Interviewer: This site mixes greasy leucines and isoleucines with charged aspartates, glutamates and an arginine, mostly on helices. How does a binder cover the greasy parts while keeping the charges satisfied? The target is a DUF6966 domain-containing protein from Rathayibacter, and the binder is an 85-residue minibinder.

Target sequence: MSIDIMRETLRSLEELFISGKDNFWASVMHSLLNELDASLHPEDISNLSRKIIHMYGGMGTFGDAIIYSNGKYPRELNNDLSLLRTQLYKIANHLA

Starting binder: MEEYERFLRFLERLAERFERDPSATSNEEILEEVIREVRKYVSPEKAEAFRQHARVLLRFAARRGPEGIREFLRVVGELVLFFLN

The predicted pose of the binder on its target:
């Protein structure tokens, strides 16, 4: 498995958070993309993958992130977020 | 794995057709062709789960134009691995 699926998943998440006007999580996804693109060795990918995994359990916020727009719950965006978040977790566990 | 190799050859043919005429096939048609092929190898439940994940990736990839669709077709070859037995 290559890093291409991780890159595409992170790009989709960044665009999703931008669409939902969540600047904090959009910037986190952008930073992870920069780290992925700057990786030179397999150990860099493994370390980044473990960092991503910790965002779900140890950090306590990404796993629970919800998009609200003007006090509303945009259902389609949050459904997409759920799918991409699950996908990213699976990819990170595979690459760690 | 023989099934995975068949799926990859299918994706190569689809990508070649897309390159010859990117406007001939809609995003929905691309997705349906991919899903039709995946259903040959996995249960209906796994094919539907794959559809849900692939549809989201395609939606965002399509925003980037033909280049995004090309990237999508390359990436679904990796995505399917999470749904094969």
């Amino acid at each position: 498995m290559s890093i291409d699926i991780m890159r595409e998943t992170l790009r989709s998440l960044e665009e999703l958070f931008i669409s939902g006007k969540d600047n904090f999580w959009a910037s986190v996804m952008h930073s992870l993309l920069n780290e992925l693109d700057a990786s030179l060795h397999p150990e860099d990918i493994s370390n980044l993958s473990r960092k991503i995994i910790h965002m779900y359990g140890g950090m306590g916020t990404f796993g629970d992130a919800i998009i609200y727009s003007n006090g509303k719950y945009p259902r389609e965006l949050n459904n997409d977020l759920s799918l991409l978040r699950t996908q990213l977790y699976k990819i990170a566990n595979h690459l760690a | 794995m023989e099934e995975y190799e068949r799926f990859l050859r299918f994706l190569e043919r689809l990508a070649e057709r897309f390159e010859r005429d990117p406007s001939a096939t809609s995003n929905e048609e691309i997705l349906e062709e991919v899903i039709r092929e995946v259903r040959k190898y996995v249960s209906p439940e796994k094919a539907e789960a794959f559809r849900q994940h692939a549809r989201v990736l395609l939606r965002f990839a399509a925003r980037r134009g033909p280049e995004g669709i090309r990237e999508f077709l390359r990436v679904v070859g990796e995505l399917v691995l999470f749904f094969l037995n």

Designer: It begins by laying its third and fourth helices against that surface. All structures and binding effects here are computed, and none is measured. Each design is compared with the reference, the best so far, which is initially the starting binder.

Interviewer: Take Y4E. The binder's Y4, in helix 1, has no stable contact with the target.

Designer: The design ranks far worse, and no reliable bound arrangement emerges. Contacts don't explain this. The tyrosine may support the binder's own fold in a way glutamate cannot.

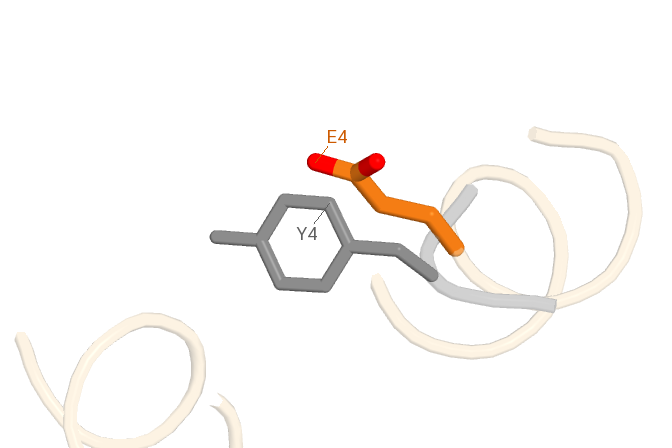
Y4E, with no target residue near enough to draw; close-ups show old side chains in gray, new ones in orange and target residues in blue. Dashes in these pictures mark polar contacts in a single prediction; the text follows the consensus of the predictions, so the two can differ.

Interviewer: What about F60I/R74N? F60 in helix 3 rests on the target's S12, E15 and L16, and R74 in helix 4 forms a salt bridge with its D4.

Designer: Computed binding goes down sharply. I60 keeps the target's S12 and E15 but misses L16, and N74 has no lasting partner. Either the lost ring or the lost charge could be responsible.

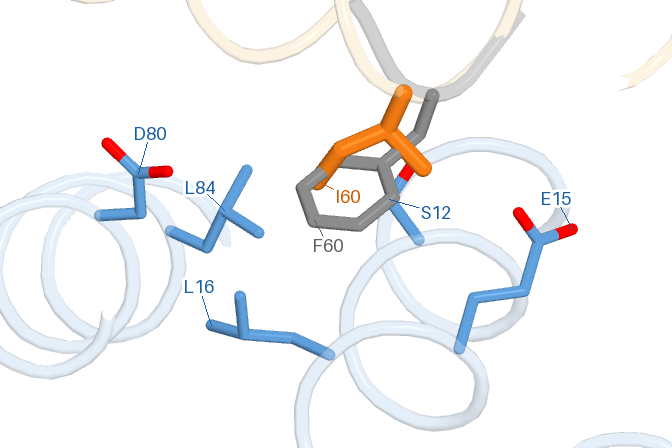
F60I beside target S12, E15, L16, D80 and L84.

Interviewer: F60Y/R64L changes that ring along with R64 in helix 3, which bridges to the target's E8 and E15 and lies against its R11.

Designer: This ranks far lower. Y60 keeps the ring's contacts and adds a hydrogen bond to target D80. L64 still touches R11, but both its salt bridges are gone, plausibly leaving those glutamates uncompensated.

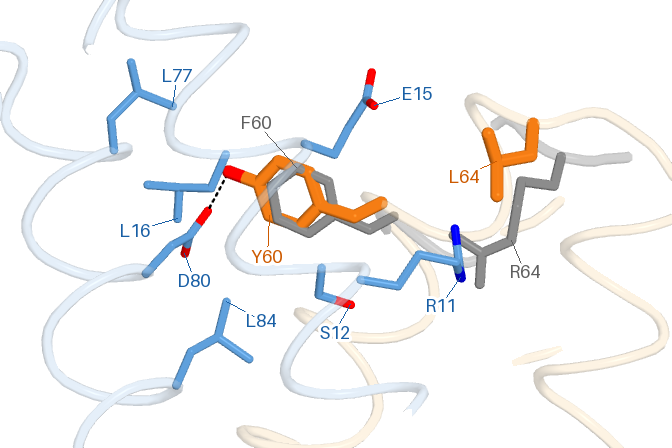
F60Y/R64L with target R11, S12, E15, L16, L77, D80 and L84.

Interviewer: And F60Y alone, at the ring covering the target's S12, E15 and L16?

Designer: It ranks about the same, so it isn't kept. The hydrogen bond to target D80 appears again, perhaps only repaying the cost of taking those groups out of water. Since tyrosine is tolerated, R64L is the likely cause of the previous drop.

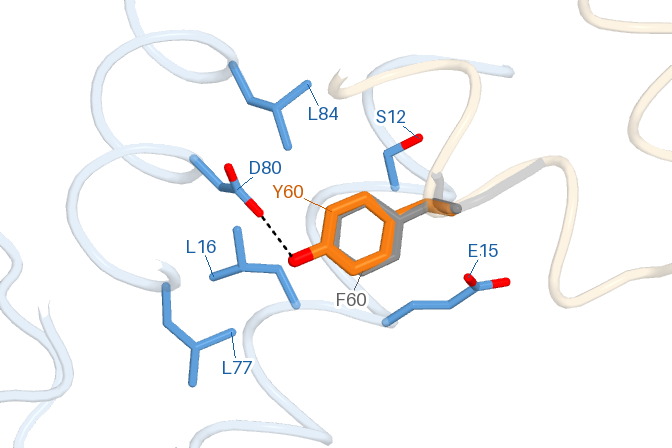
F60Y among target S12, E15, L16, L77, D80 and L84.

Interviewer: Consider V56R/V75D. V56 in helix 3 meets the target's D80, L83 and L84, while V75 in helix 4 meets its D4, I5 and E8.

Designer: Predicted affinity decreases steeply, with no dependable placement on the target. Aspartate between acidic side chains would be expected to repel them, and arginine may fit poorly against leucines. Their effects can't be separated.

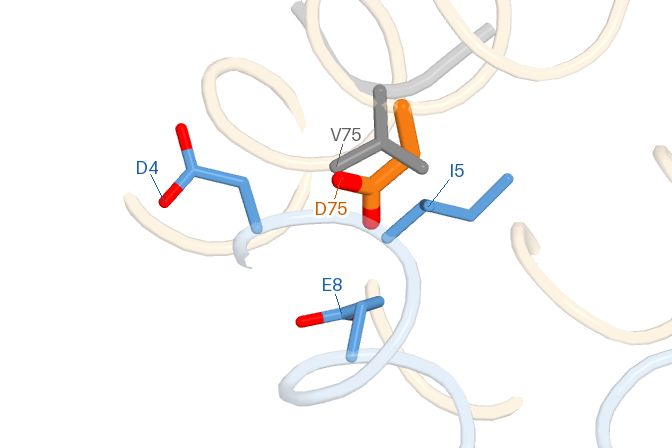
V75D laid onto the earlier design's pose, with target D4, I5 and E8.

Interviewer: What does R74N do by itself, at the salt bridge to target D4?

Designer: It underperforms badly in silico, and the complex becomes uncertain. Neutral, shorter asparagine presumably cannot replace that charge pairing. This edit is enough for a large drop, so the earlier pair says little about F60I.

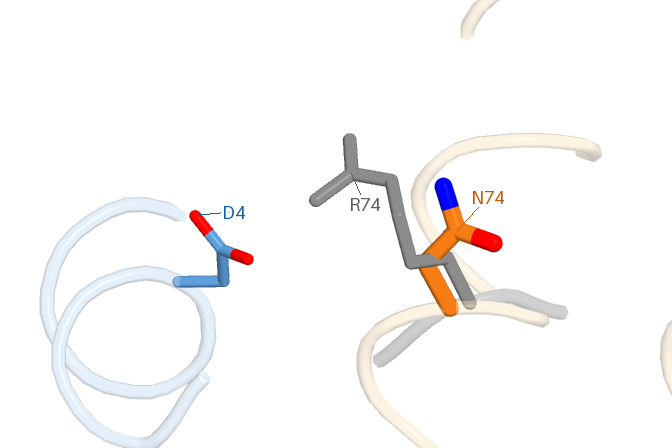
R74N near target D4.

Interviewer: S23G alters a binder loop residue with no regular target contact.

Designer: Computed binding is essentially unchanged. Glycine makes no contact either, and the loop seems to tolerate it. The serine stays.

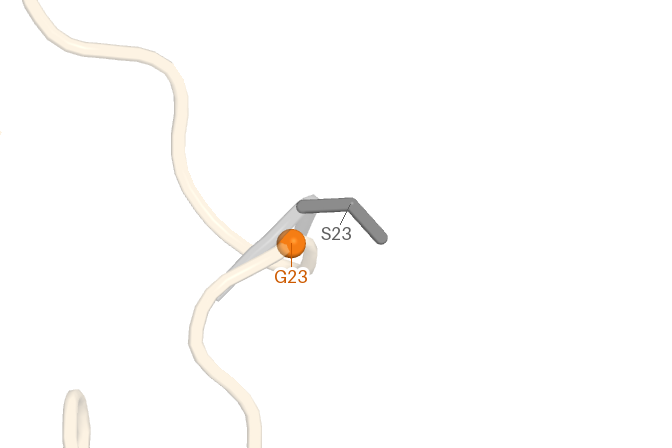
S23G, with no target residue close enough to show.

Interviewer: How about R55I/R64Q? R55 in helix 3 has no consistent target partner, while R64 pairs with the target's E8 and E15.

Designer: The design ranks far worse and yields no trustworthy pose. Glutamine is polar but uncharged, so this fits the idea that position 64 needs its charge, though R55I may contribute.

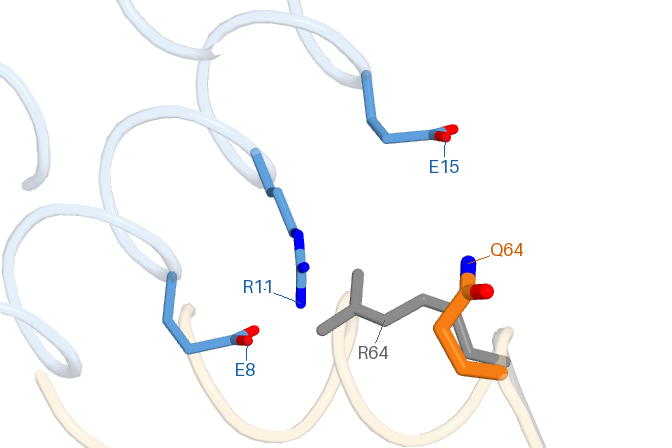
R64Q with target E8, R11 and E15.

Interviewer: I69V changes a helix 4 residue that makes no sustained contact with the target.

Designer: It ranks level with the reference and isn't adopted. Valine also stays clear of the target, and losing one carbon there appears harmless.

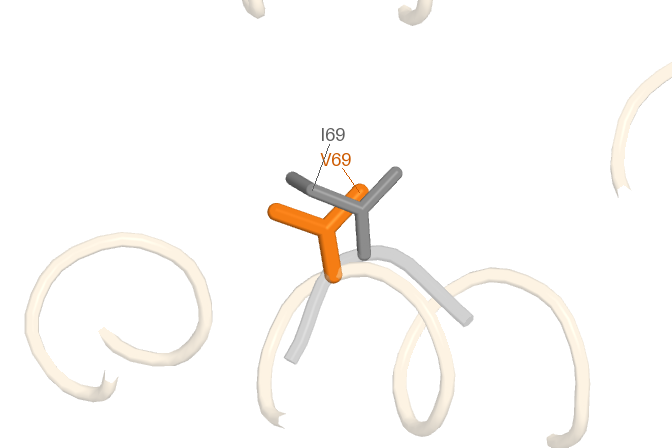
I69V, with no target residue within drawing range.

Interviewer: E71R/E78K reverses charges in helix 4. E71 bridges to the target's R11 but is near its E8. E78 hydrogen-bonds to target S2 and touches I5, close to D4.

Designer: Predicted affinity decreases greatly, and the binder finds no convincing position. Positive charges might seem to suit the nearby acids, but R71 would face target R11, and K78 cannot accept hydrogen bonds as glutamate does. Either could matter.

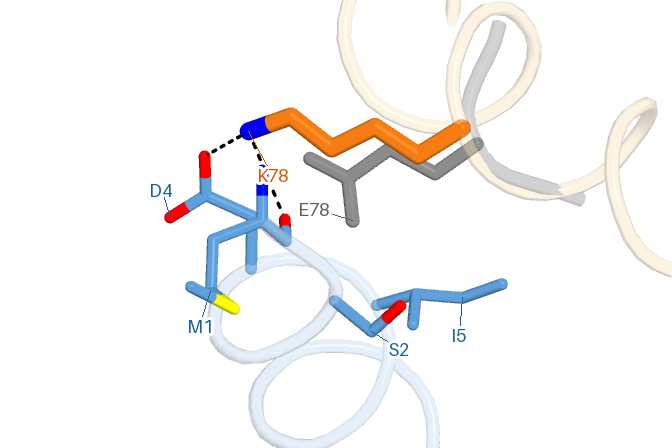
E78K beside target M1, S2, D4 and I5.

Interviewer: V56G/R59A trims helix 3, where V56 touches the target's D80, L83 and L84, and R59 bridges to its E76 and D80.

Designer: Computed binding goes down a long way, with no reliable complex to inspect. The pair removes nonpolar packing and charge pairing together, and glycine may also loosen the helix. The starting binder remains the reference.

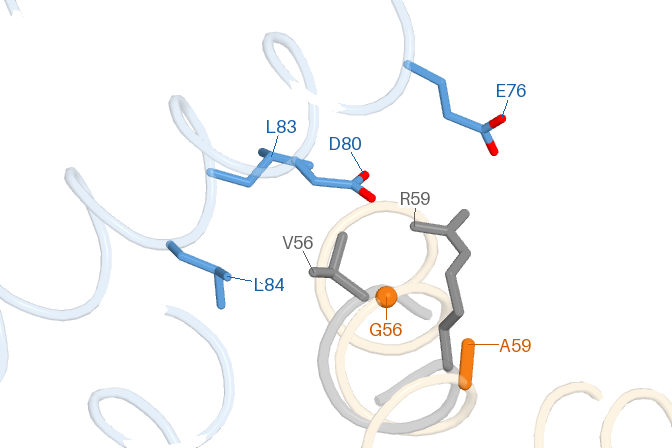
V56G/R59A laid onto the earlier design's pose, with target E76, D80, L83 and L84.

Interviewer: P66A/V75A puts alanines in helix 4. P66 has no steady partner on the target, and V75 lies against its D4, I5 and E8.

Designer: This ranks better and becomes the reference. A66 makes no contact, and A75 keeps the target's I5 and E8. Binder L57 now reaches target E8, and binder E78 trades its hydrogen bond with S2 for one to the target's I3 backbone, while R59 loses target E76. A smaller residue at 75 may let the helices settle differently, but replacing proline could also contribute.

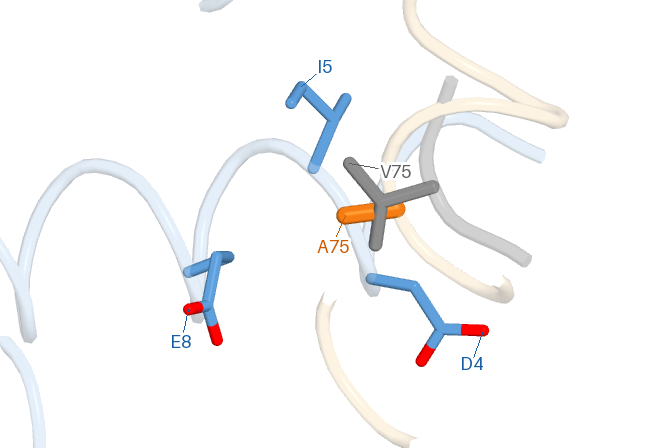
V75A against target D4, I5 and E8.

Interviewer: On that background comes E2S/E71A. Binder E2 sits in a loop without target contacts, and E71 lies between the target's attractive R11 and repulsive E8.

Designer: Predicted affinity increases, and both edits carry forward. The new serine makes no contact, and A71 only grazes target E8. Binder R74 now packs against target D4, and E78 switches its hydrogen bond back from I3 to the target's S2. Relieving repulsion may outweigh the lost salt bridge, although neither edit is isolated.

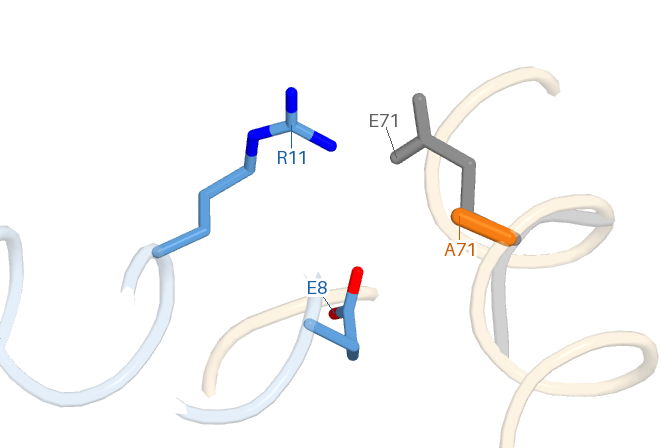
E71A near target E8 and R11.

Interviewer: What happens with H53V? In helix 3, H53 touches the target's L83 and hydrogen-bonds to its Q87.

Designer: It outperforms the reference in silico and takes its place. V53 packs against target Q87 without a hydrogen bond. Binder Q52 picks up target L83 and binder L57 picks up L84, while R64 loses its bridge to target E15. I infer that a compact side chain lets this helix sit more snugly on the leucines.

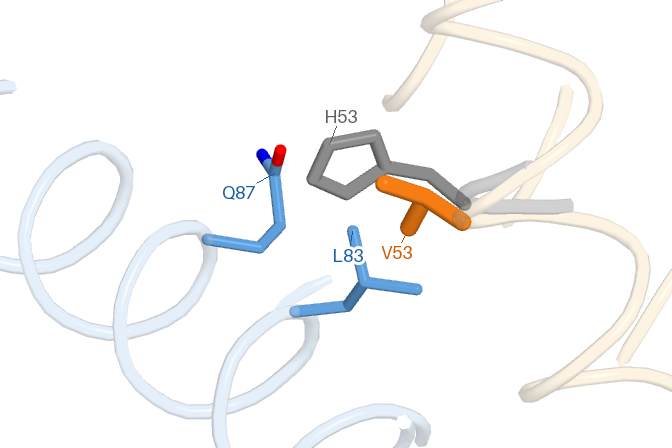
H53V with target L83 and Q87.

Interviewer: Now Q52R/F60Y, both in helix 3. Q52 leans on target L83, and F60 still covers the target's S12, E15 and L16.

Designer: Predicted affinity holds about steady, so the reference stands. R52 keeps the L83 contact, and Y60 again hydrogen-bonds to target D80. As before, that added bond brings no evident gain.

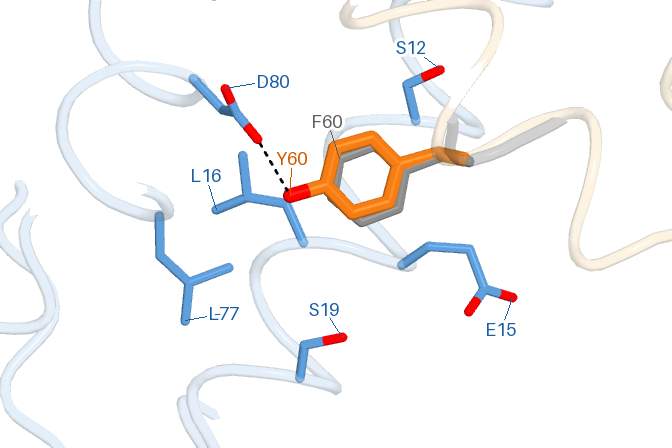
F60Y with target S12, E15, L16, S19, L77 and D80.

Interviewer: And R64N/L79E? R64 now bridges to target E8, near R11, and L79 in helix 4 packs against the target's I5 and Q87.

Designer: The design ranks far lower. N64 has no stable contact. E79 gains a hydrogen bond to target Q87 and a salt bridge to K90, but leaves I5. Binder F83 also reaches the target's K90, I91 and H94. These additions apparently cannot offset the lost arginine, the lost nonpolar packing, or both.

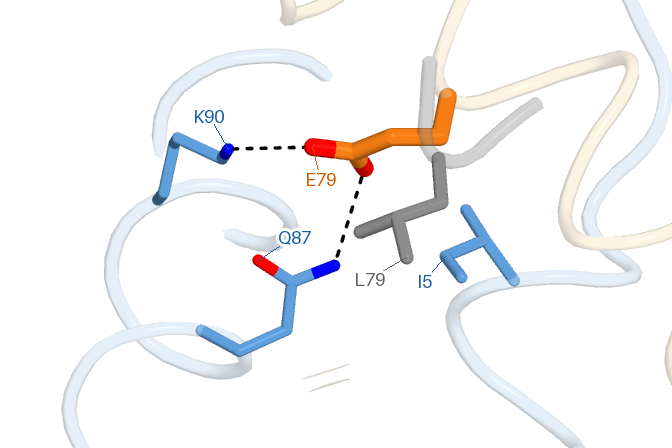
L79E among target I5, Q87 and K90.

Interviewer: Consider E78L. In the reference, E78 touches the target's S2, D4 and I5 and hydrogen-bonds to the backbone of I3, D4 and I5, despite D4's like charge.

Designer: Computed binding goes down. Leucine keeps the packing but loses the hydrogen bonds. Backbone NH groups at the start of a helix lack partners within it, so the glutamate probably caps the target's helix. Neither leucine nor the earlier lysine can do that.

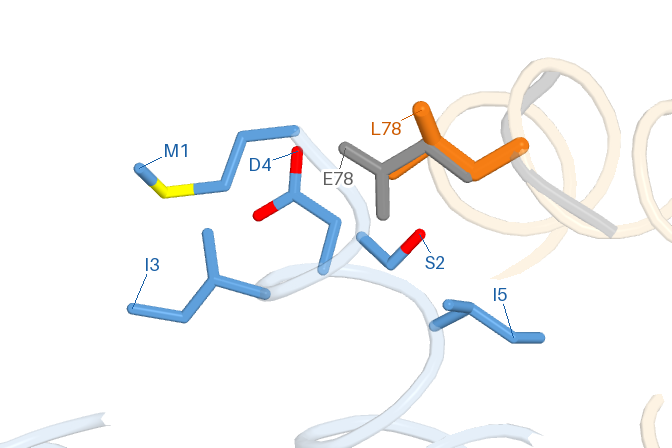
E78L beside target M1, S2, I3, D4 and I5.

Interviewer: What about V56K, where the binder's valine currently touches target D80 and L84?

Designer: It ranks worse. K56 forms a salt bridge with target D80 and touches L83, but both it and binder L57 lose target L84. Covering that leucine seems worth more than another charge pair, which also fits the earlier designs containing arginine or glycine here.

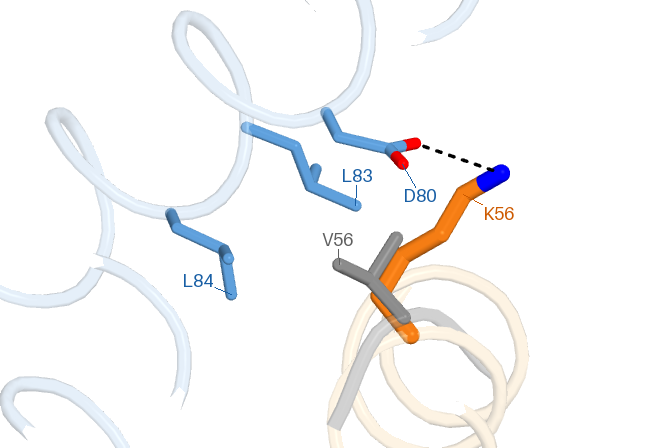
V56K with target D80, L83 and L84.

Interviewer: Which design comes out best overall?

Designer: The one carrying E2S/H53V/P66A/E71A/V75A. It ranks far better than the start, and its interface is predicted with confidence.

Final binder: MSEYERFLRFLERLAERFERDPSATSNEEILEEVIREVRKYVSPEKAEAFRQVARVLLRFAARRGAEGIRAFLRAVGELVLFFLN

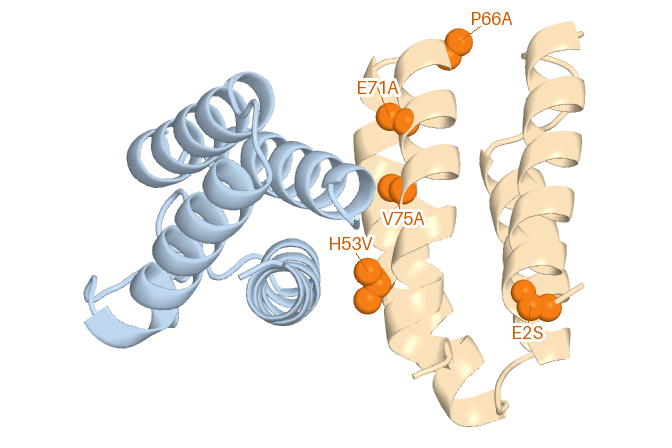
The final complex, with the target pale blue, the binder pale orange and side chains that differ from the start as orange spheres.

Interviewer: So what does this target want from a binder?

Designer: The predictions favor compact nonpolar packing with well-placed charges around it. On binder helix 3, that means valine at 53 against target Q87, V56 and L57 over target L84, and phenylalanine or tyrosine at 60 over the target's S12, E15 and L16. On helix 4, L79 meets target I5 and Q87, and F82 meets K90, I91 and H94, though neither is varied alone. Alanines at 71 and 75 suit the region around target E8, on evidence from paired edits.

Among the charges, the predictions favor arginine at 74 beside target D4, arginine at 64 facing target E8, and glutamate at 78 capping the target's first helix. R59 pairs with target D80, with less direct support. They argue against removing those charges, putting a charge at 56, or making the binder's Y4 acidic, and probably against charges at 75 and 79. Above all, avoid giving up nonpolar packing just to add a salt bridge.